# Minibinder design against TDP-4-oxo-6-deoxy-alpha-D-glucose-3,4-oxoisomerase

Bacterial target sequence: MTKIINLPKITDPRGNLTFLQYPNQIPFEIERTFWTYDVPGGEIRGGHAYHKQEEIIIALSGSFDVVITNLDGSVEKYSLNRSYYGLYLPAKTWRHIENFSTNSLALHISSDAFSKDDYIRDFEYLKKLSNE

Starting binder sequence: MNEIDPKFSKKNGITVVETENIKIIVFQLEEGYVAVITIEKDGLVTIAVQSKKGIAIYTFVLDEEDEEEEIEEILEYLLKILKEKLNN

The predicted pose of the binder on its target:
């Protein structure tokens, strides 16, 4: 189930420390990370799900909305704008990302290496998989 | 489209990506740990140290008196914290 994960925040006079540790904050070992930066205004990223991959998304700087489309067509929107909480996305979760602020910096933490075969790019196909 | 994956950074040194808005520095540390440093135009700095089992992240704002030596101290601090937490 997609959910917000609260991360440890340790503040000192100069800055903020946070950490994510398997299995405490991260329910999977980290196989891949990537940073998204300099997203042009109005661009949308995502528009897919994964067969197996689980993911955590954190706004390290700026803000953006992660939009979840449930199988019944309902929509959940999660605005990420702080580095001390992230969004956990389980496998088979349809998502896109929109409304990037100027100079947004997103960190993606994934359970799996990149694999084209893991992508689900057709929402109707995702619905069919779930109607077993 | 603008993405960086530390696993694909150059093996023999430091990978640097720089745009008008952000500078990103990626390099390998000891024992398979990886450092990713981002410096934004407004002075916001994020330093991340990562492994397969965890990530430690420190975020602060540079002022005009901050130097590269301070960044190195923070990197060592994050690496120490991450090693301690992962080794239990």
């Amino acid at each position: 189930m997609t959910k917000i994960i609260n991360l440890p925040k340790i503040t000192d006079p100069r800055g903020n420390l946070t950490f994510l540790q398997y299995p405490n904050q991260i329910p999977f070992e980290i196989e891949r990370t990537f940073w998204t930066y300099d997203v042009p205004g109005g661009e949308i990223r995502g528009g897919h799900a994964y067969h197996k991959q689980e993911e955590i998304i954190i706004a390290l700087s700026g803000s953006f909305d992660v939009v979840i489309t449930n199988l019944d067509g309902s929509v959940e929107k999660y605005s990420l704008n702080r580095s001390y909480y992230g969004l956990y996305l389980p496998a088979k979760t349809w998502r896109h990302i929109e409304n990037f602020s100027t100079n947004s910096l997103a960190l993606h933490i994934s359970s799996d290496a990149f694999s084209k075969d893991d992508y689900i790019r057709d929402f109707e196909y995702l619905k069919k998989l779930s109607n077993e | 489209m603008n993405e960086i994956d530390p696993k694909f950074s150059k093996k023999n040194g430091i990978t640097v990506v720089e745009t008008e808005n952000i500078k990103i520095i990626v390099f390998q540390l000891e024992e398979g740990y990886v450092a990713v440093i981002t410096i934004e135009k407004d002075g916001l700095v994020t330093i991340a140290v990562q492994s397969k089992k965890g990530i430690a992240i420190y975020t602060f704002v540079l002022d005009e008196e901050d130097e590269e030596e301070e960044i190195e101290e923070i990197l060592e601090y994050l690496l120490k914290i991450l090693k301690e937490k992962l080794n239990n």

All structures and binding effects described here were computed, not measured.

## Round 1

E3D/K7Q/I22M was predicted to bind more weakly than the parent sequence (the best design so far, initially the starting binder). Binder K7 had formed a salt bridge and a hydrogen bond with target E31, and neutral Q7 kept neither. D3 traded packing against target F34 for a hydrogen bond to T36, while M22 left target Y37 and L105 for N103. The replacements were dropped.

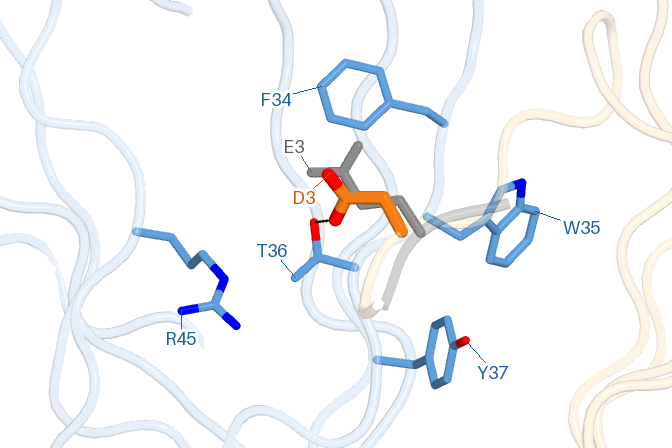
E3D near target F34 and T36, with the old side chain gray, the new one orange and target residues blue. Dashes in these pictures mark polar contacts in a single prediction; only those that persist from model to model count as bonds in the text.

## Round 2

Q50L/I57Q/Y58N strongly disfavored predicted binding and was discarded. No reliable complex emerged. In the parent sequence, Q50 hydrogen-bonded to target T33, I57 lay against target T18 and L60, and Y58 covered target D12 and G15 to L17. Polar amides at 57 and 58 may have been poor substitutes for that packing.

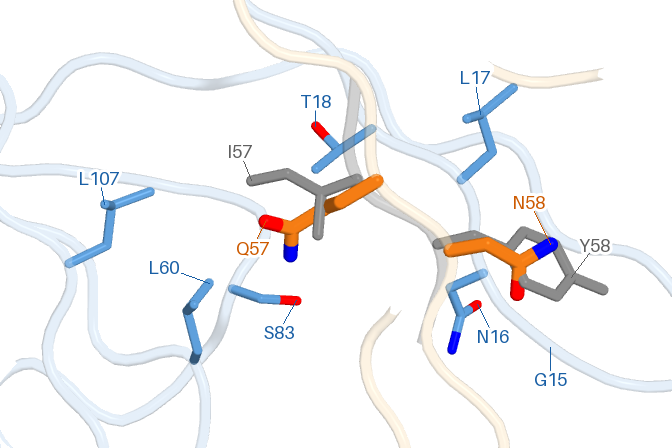
Y58N and I57Q, overlaid on the parent pose, near target G15 to T18 and L60.

## Round 3

N2H/A48I/E70V was classed as roughly neutral for predicted affinity and was not kept. Binder positions 2 and 4 lost their backbone hydrogen bonds to target Y37 and W35. New packing, including V70 against target R14 and binder T46 against target L60, may have compensated.

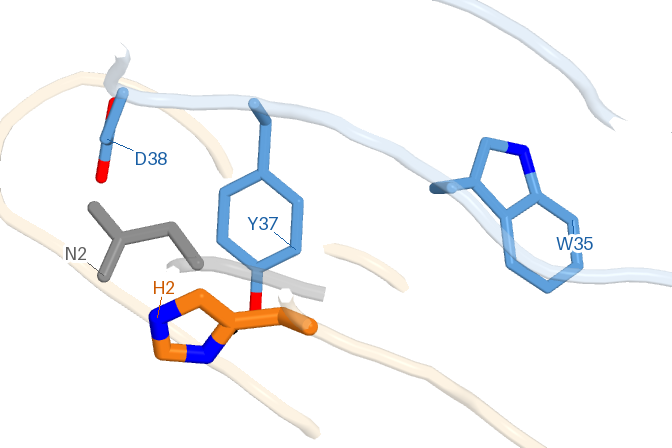
N2H beside target W35, Y37 and D38.

## Round 4

Predicted affinity for M1T/N2M/T19H went down, so the parent sequence stood. Binder N2 had paired with the backbone of target Y37, which M2 only grazed. H19 rested against target Y37 but lacked the threonine's hydrogen bond to D38. The loss of these polar links plausibly loosened this edge of the interface.

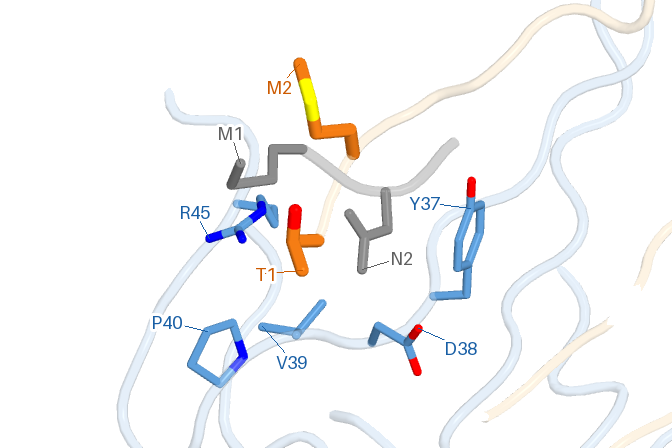
N2M and M1T near target Y37, D38 and R45.

## Round 5

The binder bearing N21H/E40R/L44V/K52Q was expected to stick to the target less well than the parent sequence and was set aside. Q52 kept the backbone bond to target I30 but, being uncharged, lost the salt bridge to E31. H21 gave up a hydrogen bond to target D38, whereas R40 preserved one to target S61.

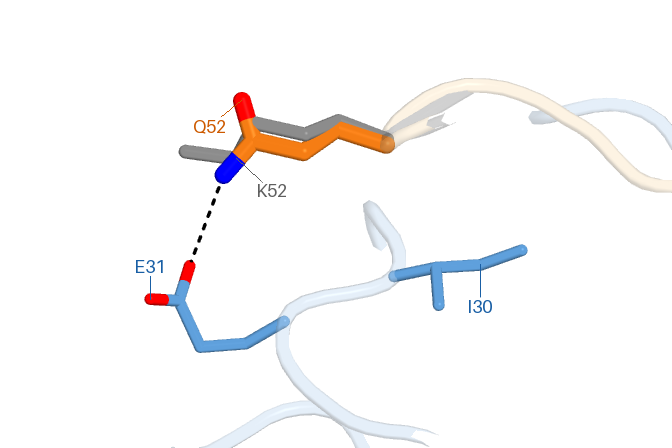
K52Q beside target I30 and E31.

## Round 6

According to the prediction, T46V/I55L/T59L/D66W bound far worse than the parent sequence, which was retained. Binder I55 and T59 had paired with the target backbone at L20 and N16, and the isoleucine also fitted against target I30 and I109. Both are beta-branched and suit strands better than leucine does, but without a dependable model the cause remained open.

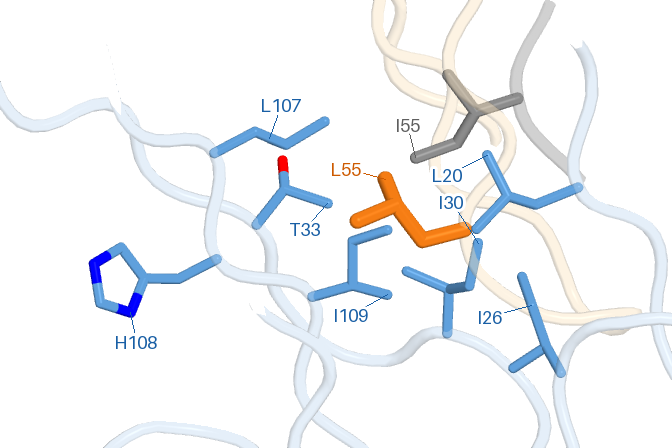
I55L, overlaid on the parent pose, among target L20, I30 and I109.

## Round 7

T19Y/V36Y/A56I was computed to bind much more weakly and was dropped. All three larger side chains found target contacts: Y19 with Y37 and D38, Y36 with T33 and W35, and I56 with L17 and F19. However, hydrogen bonds from binder positions 2 and 19 to target D38 disappeared, as did the salt bridge from K7 to target E31. The added bulk may have disturbed the fit.

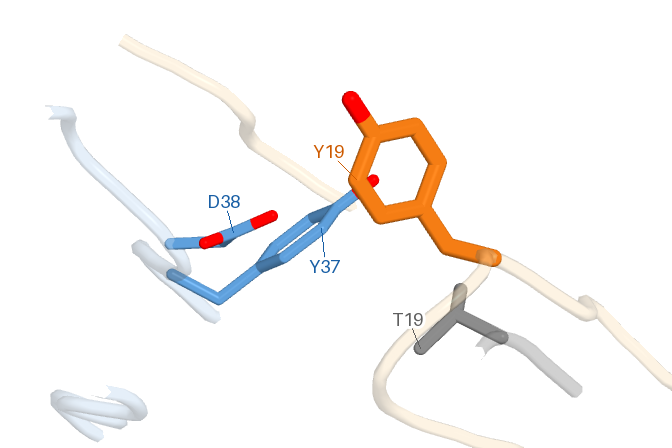
T19Y beside target Y37 and D38.

## Round 8

N21S/V36R/A48I had an approximately neutral influence on modelled binding and was not carried forward. S21 maintained the hydrogen bond to target D38, R36 stayed against target W35 while bonding to T33, and I48 reached target L107. The gains were perhaps offset by lost backbone pairing of binder N2 and I4 with target Y37 and W35.

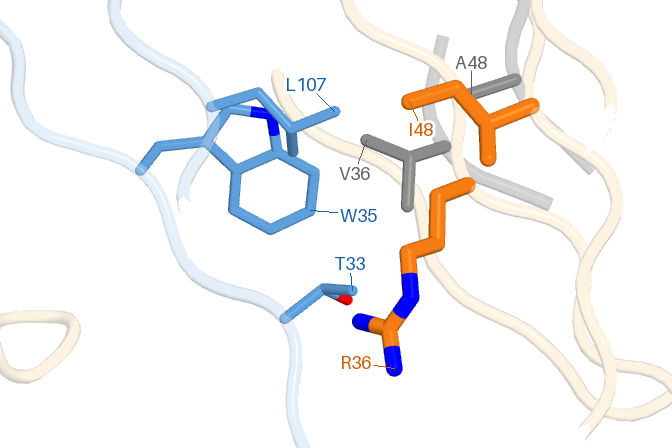
V36R and A48I near target T33, W35 and L107.

## Round 9

The prediction classed E3R/D5E/T46I/I55G as strongly affinity-reducing, and it was discarded. The variant could not be placed reliably. Glycine removed the binder side chain that had met target I30 and I109, and may also have loosened the strand paired with target L20. The other replacements could have contributed.

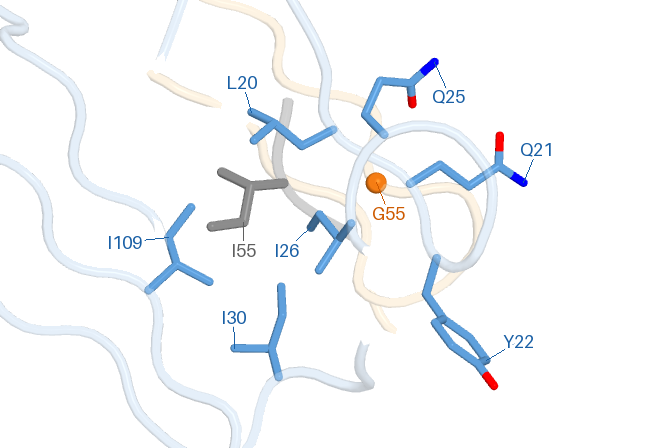
I55G, overlaid on the parent pose, near target L20, I30 and I109.

## Round 10

Predicted affinity for P6M/V36R/F60E/L78R fell sharply, leaving the parent sequence in place. M6 gained a backbone bond to target T33 and E60 a salt bridge to target R14, but binder R78 brought a positive charge close to that same arginine. Since V36R had been tolerated in round 8, this repulsion, or charges at two formerly hydrophobic binder positions, seemed the likelier cause.

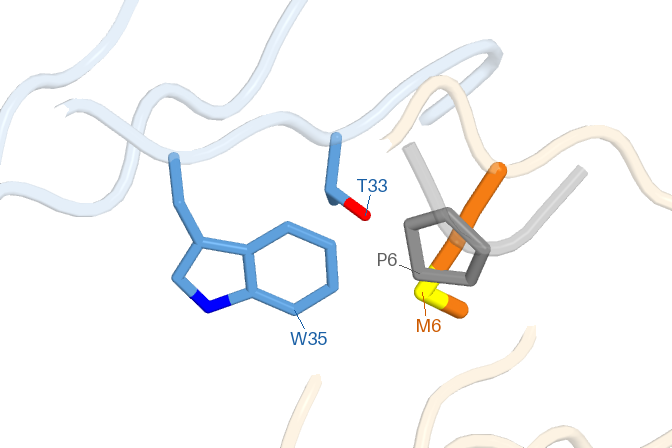
P6M beside target T33 and W35.

## Round 11

The binder bearing N2K/P6V/E40F/T59V was predicted to stick better and became the parent sequence. Proline has no backbone NH to donate, and its replacement, V6, extended the strand pairing to target T33. F40 exchanged a hydrogen bond to target S61 for broader packing across S61, N103 and L105. K2 and V59 retained backbone bonds to target Y37 and N16. The new pairing and packing may both have helped, though neither was tested alone.

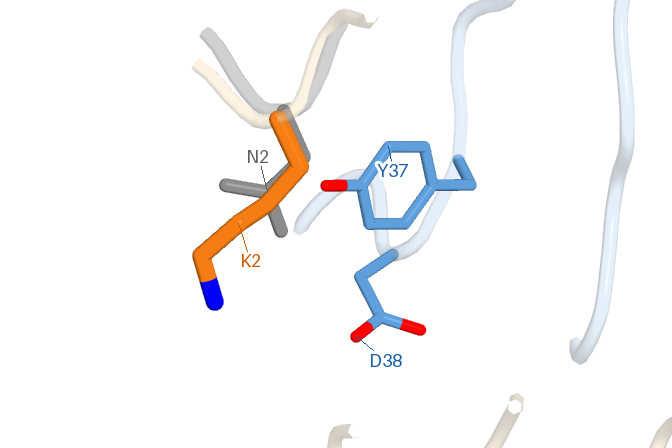
N2K beside target Y37 and D38.

## Round 12

According to the prediction, V36L/I55Y/Y58F bound far worse than the new parent sequence, and it was dropped. L36 still touched target W35. Y55 left target I30 and reached T33 and L107, possibly too large for this mostly nonpolar site. F58 kept its ring packing but lacked the hydroxyl for hydrogen bonding to target D12.

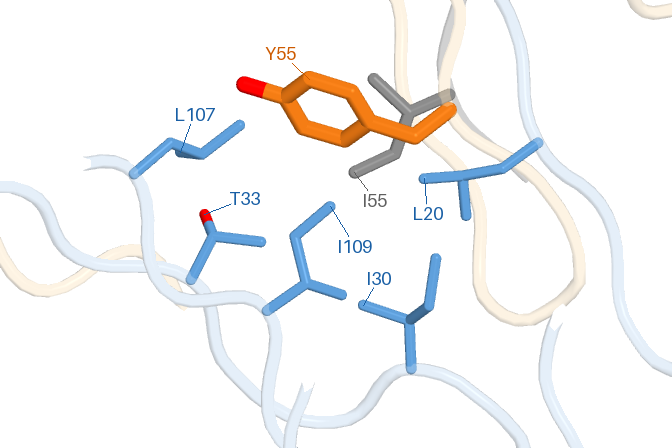
I55Y among target L20, I30, T33, L107 and I109.

## Round 13

M1I/I22S/V36E/L44F was modelled as a much weaker binder and was not kept. It gave no trustworthy complex. Binder I22 and V36 had rested against the rings of target Y37 and W35, surfaces probably ill suited to a small polar serine and a charged glutamate. F44 also added bulk where leucine had met target S61.

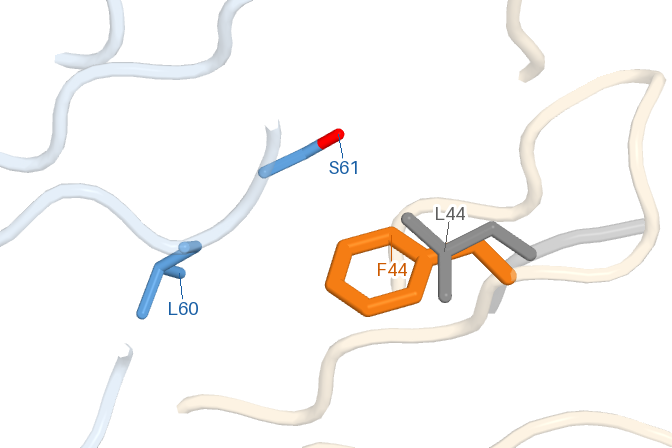
L44F, overlaid on the parent pose, beside target L60 and S61.

## Round 14

L44Y/T46H/S51D heavily disfavored computed binding and was discarded. Binder L44 and T46 had contacted target S61 and L60, while S51 had brushed target I30. Crowding by the new rings or a charge near a hydrophobic residue might have been responsible, but the variant's placement was too uncertain to tell.

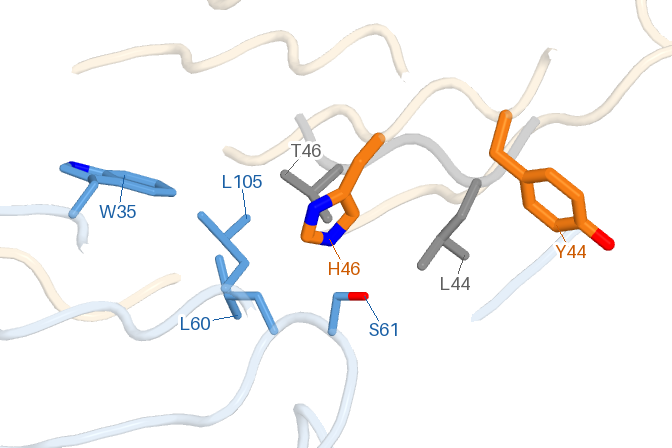
T46H and L44Y, overlaid on the parent pose, near target W35, L60, S61 and L105.

## Round 15

E3I/F8L/N88Q was classed as affinity-enhancing in the prediction and became the parent sequence. I3, a nonpolar residue that favors strands, packed against target T36 as well as F34. L8 kept the contacts with target I30 and E31 and added a backbone bond to the latter, which also gained a hydrogen bond from binder S9. Q88 made no lasting contact, so the benefit probably arose along the binder's first strand and adjoining loop.

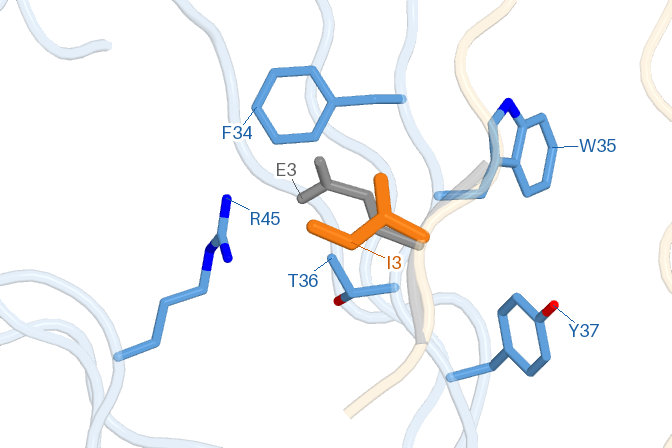
E3I near target F34, W35, T36 and Y37.

## Round 16

Predicted affinity for D5E/K7I/T46Q went down, and the parent sequence stood. E5 kept the salt bridge to target R32, I7 leaned against that arginine, and Q46 swapped packing on target L60 for a bond to its backbone. These contacts did not clearly explain the decline, although binder T19, I24 and T38 lost interactions with target D38, Y37 and L105, respectively.

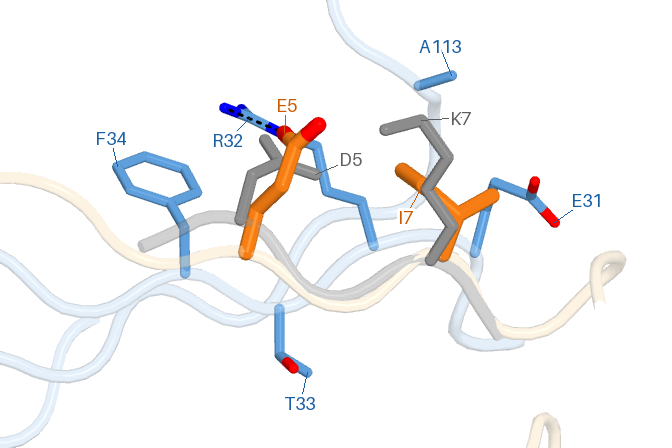
D5E and K7I near target E31, R32 and F34.

## Round 17

The binder bearing I3T/V6N/F40N was expected to stick less well and was set aside. T3 lost contact with target T36. N6 still hydrogen-bonded to target T33, but no longer backbone to backbone. N40 only skimmed target S61 and N103 and missed L105. Together, the changes suggested a preference for nonpolar side chains at one or more of these positions.

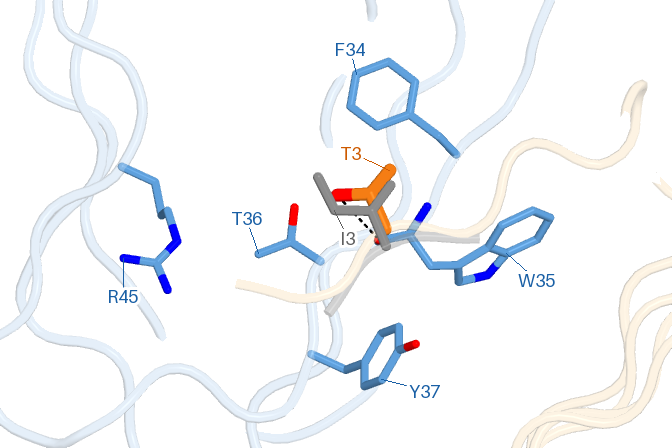
I3T near target F34 and T36.

## Round 18

According to the prediction, K2L/S9N/I57T/Y77H bound far worse, and it was dropped. L2 and T57 kept their backbone bonds but lost packing against target D38 and T18, respectively. N9 lacked the serine's hydrogen bond to target E31, and H77 lost a marginal contact with target L17. Backbone pairing at 2 and 57 was apparently not enough to make up for these losses.

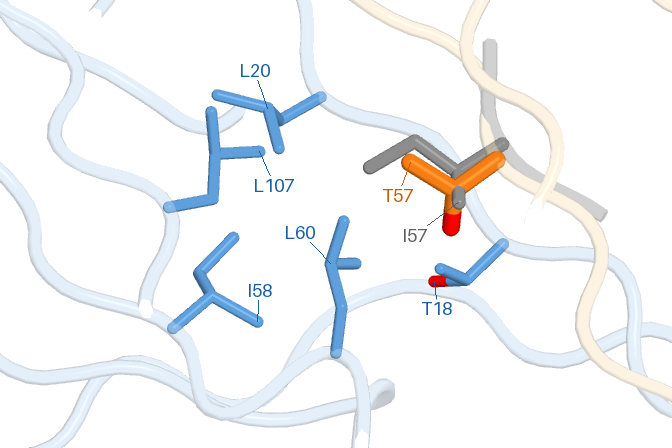
I57T among target T18, L20, I58, L60 and L107.

## Round 19

T19W/K52V/K53M/F60Q was predicted to bind much more weakly and was not adopted. No credible binding arrangement was found. In the parent sequence, T19 hydrogen-bonded to target D38 and K53 formed a salt bridge with target E29. Hydrophobic replacements would presumably have deprived both acidic residues of these partners.

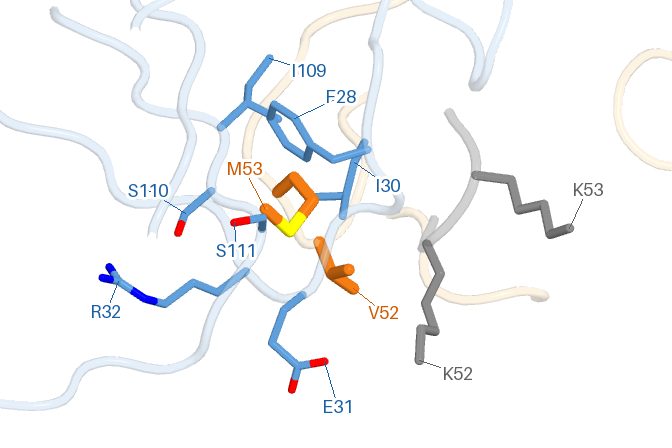
K53M and K52V, overlaid on the parent pose, near target F28, I30 and E31.

## Final design

The best design came from round 15. It combined N2K/P6V/E40F/T59V with E3I/F8L/N88Q and was predicted to bind better than the starting binder.

Final sequence: MKIIDVKLSKKNGITVVETENIKIIVFQLEEGYVAVITIFKDGLVTIAVQSKKGIAIYVFVLDEEDEEEEIEEILEYLLKILKEKLNQ

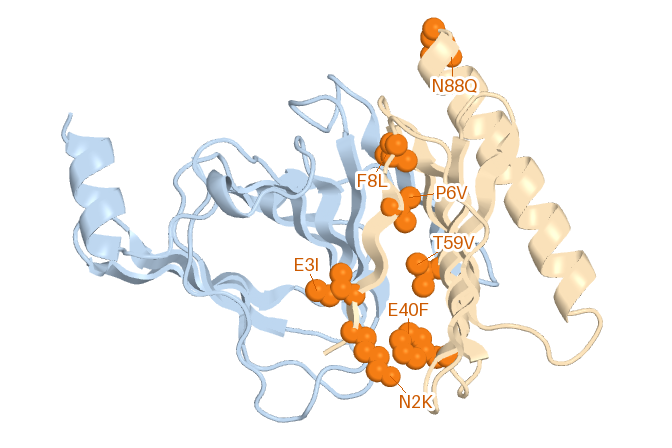
The final complex, with the target pale blue, the binder pale orange and side chains that differ from the start as orange spheres.

## What the target wants from a binder

The predictions favored backbone pairing along two target segments. Binder positions 2, 4, 6 and 8 paired with target Y37, W35, T33 and E31, while binder positions 53, 55, 57 and 59 paired with target Y22, L20, T18 and N16. Both improvements lengthened the first pairing, with valine at 6 and then leucine at 8.

The favored packing residues were nonpolar: I3 against target F34 and T36, I22 and I24 against target Y37, F40 over target S61, N103 and L105, I55 against target I30 and I109, and I57 against target T18 and L60. Binder position 36, facing target W35, accepted valine or, in one combination, arginine. Charged target residues were best met by polar partners: binder D5 for R32, S9 for E31, T19 and N21 for D38, K53 for E29, and Y58 for D12.

The predictions disfavored variants that replaced binder I55 or Y58, put an aromatic ring at 19, made 57 polar, or placed a positive charge near target R14. Because replacements always came in groups, these preferences for individual positions remained inferences.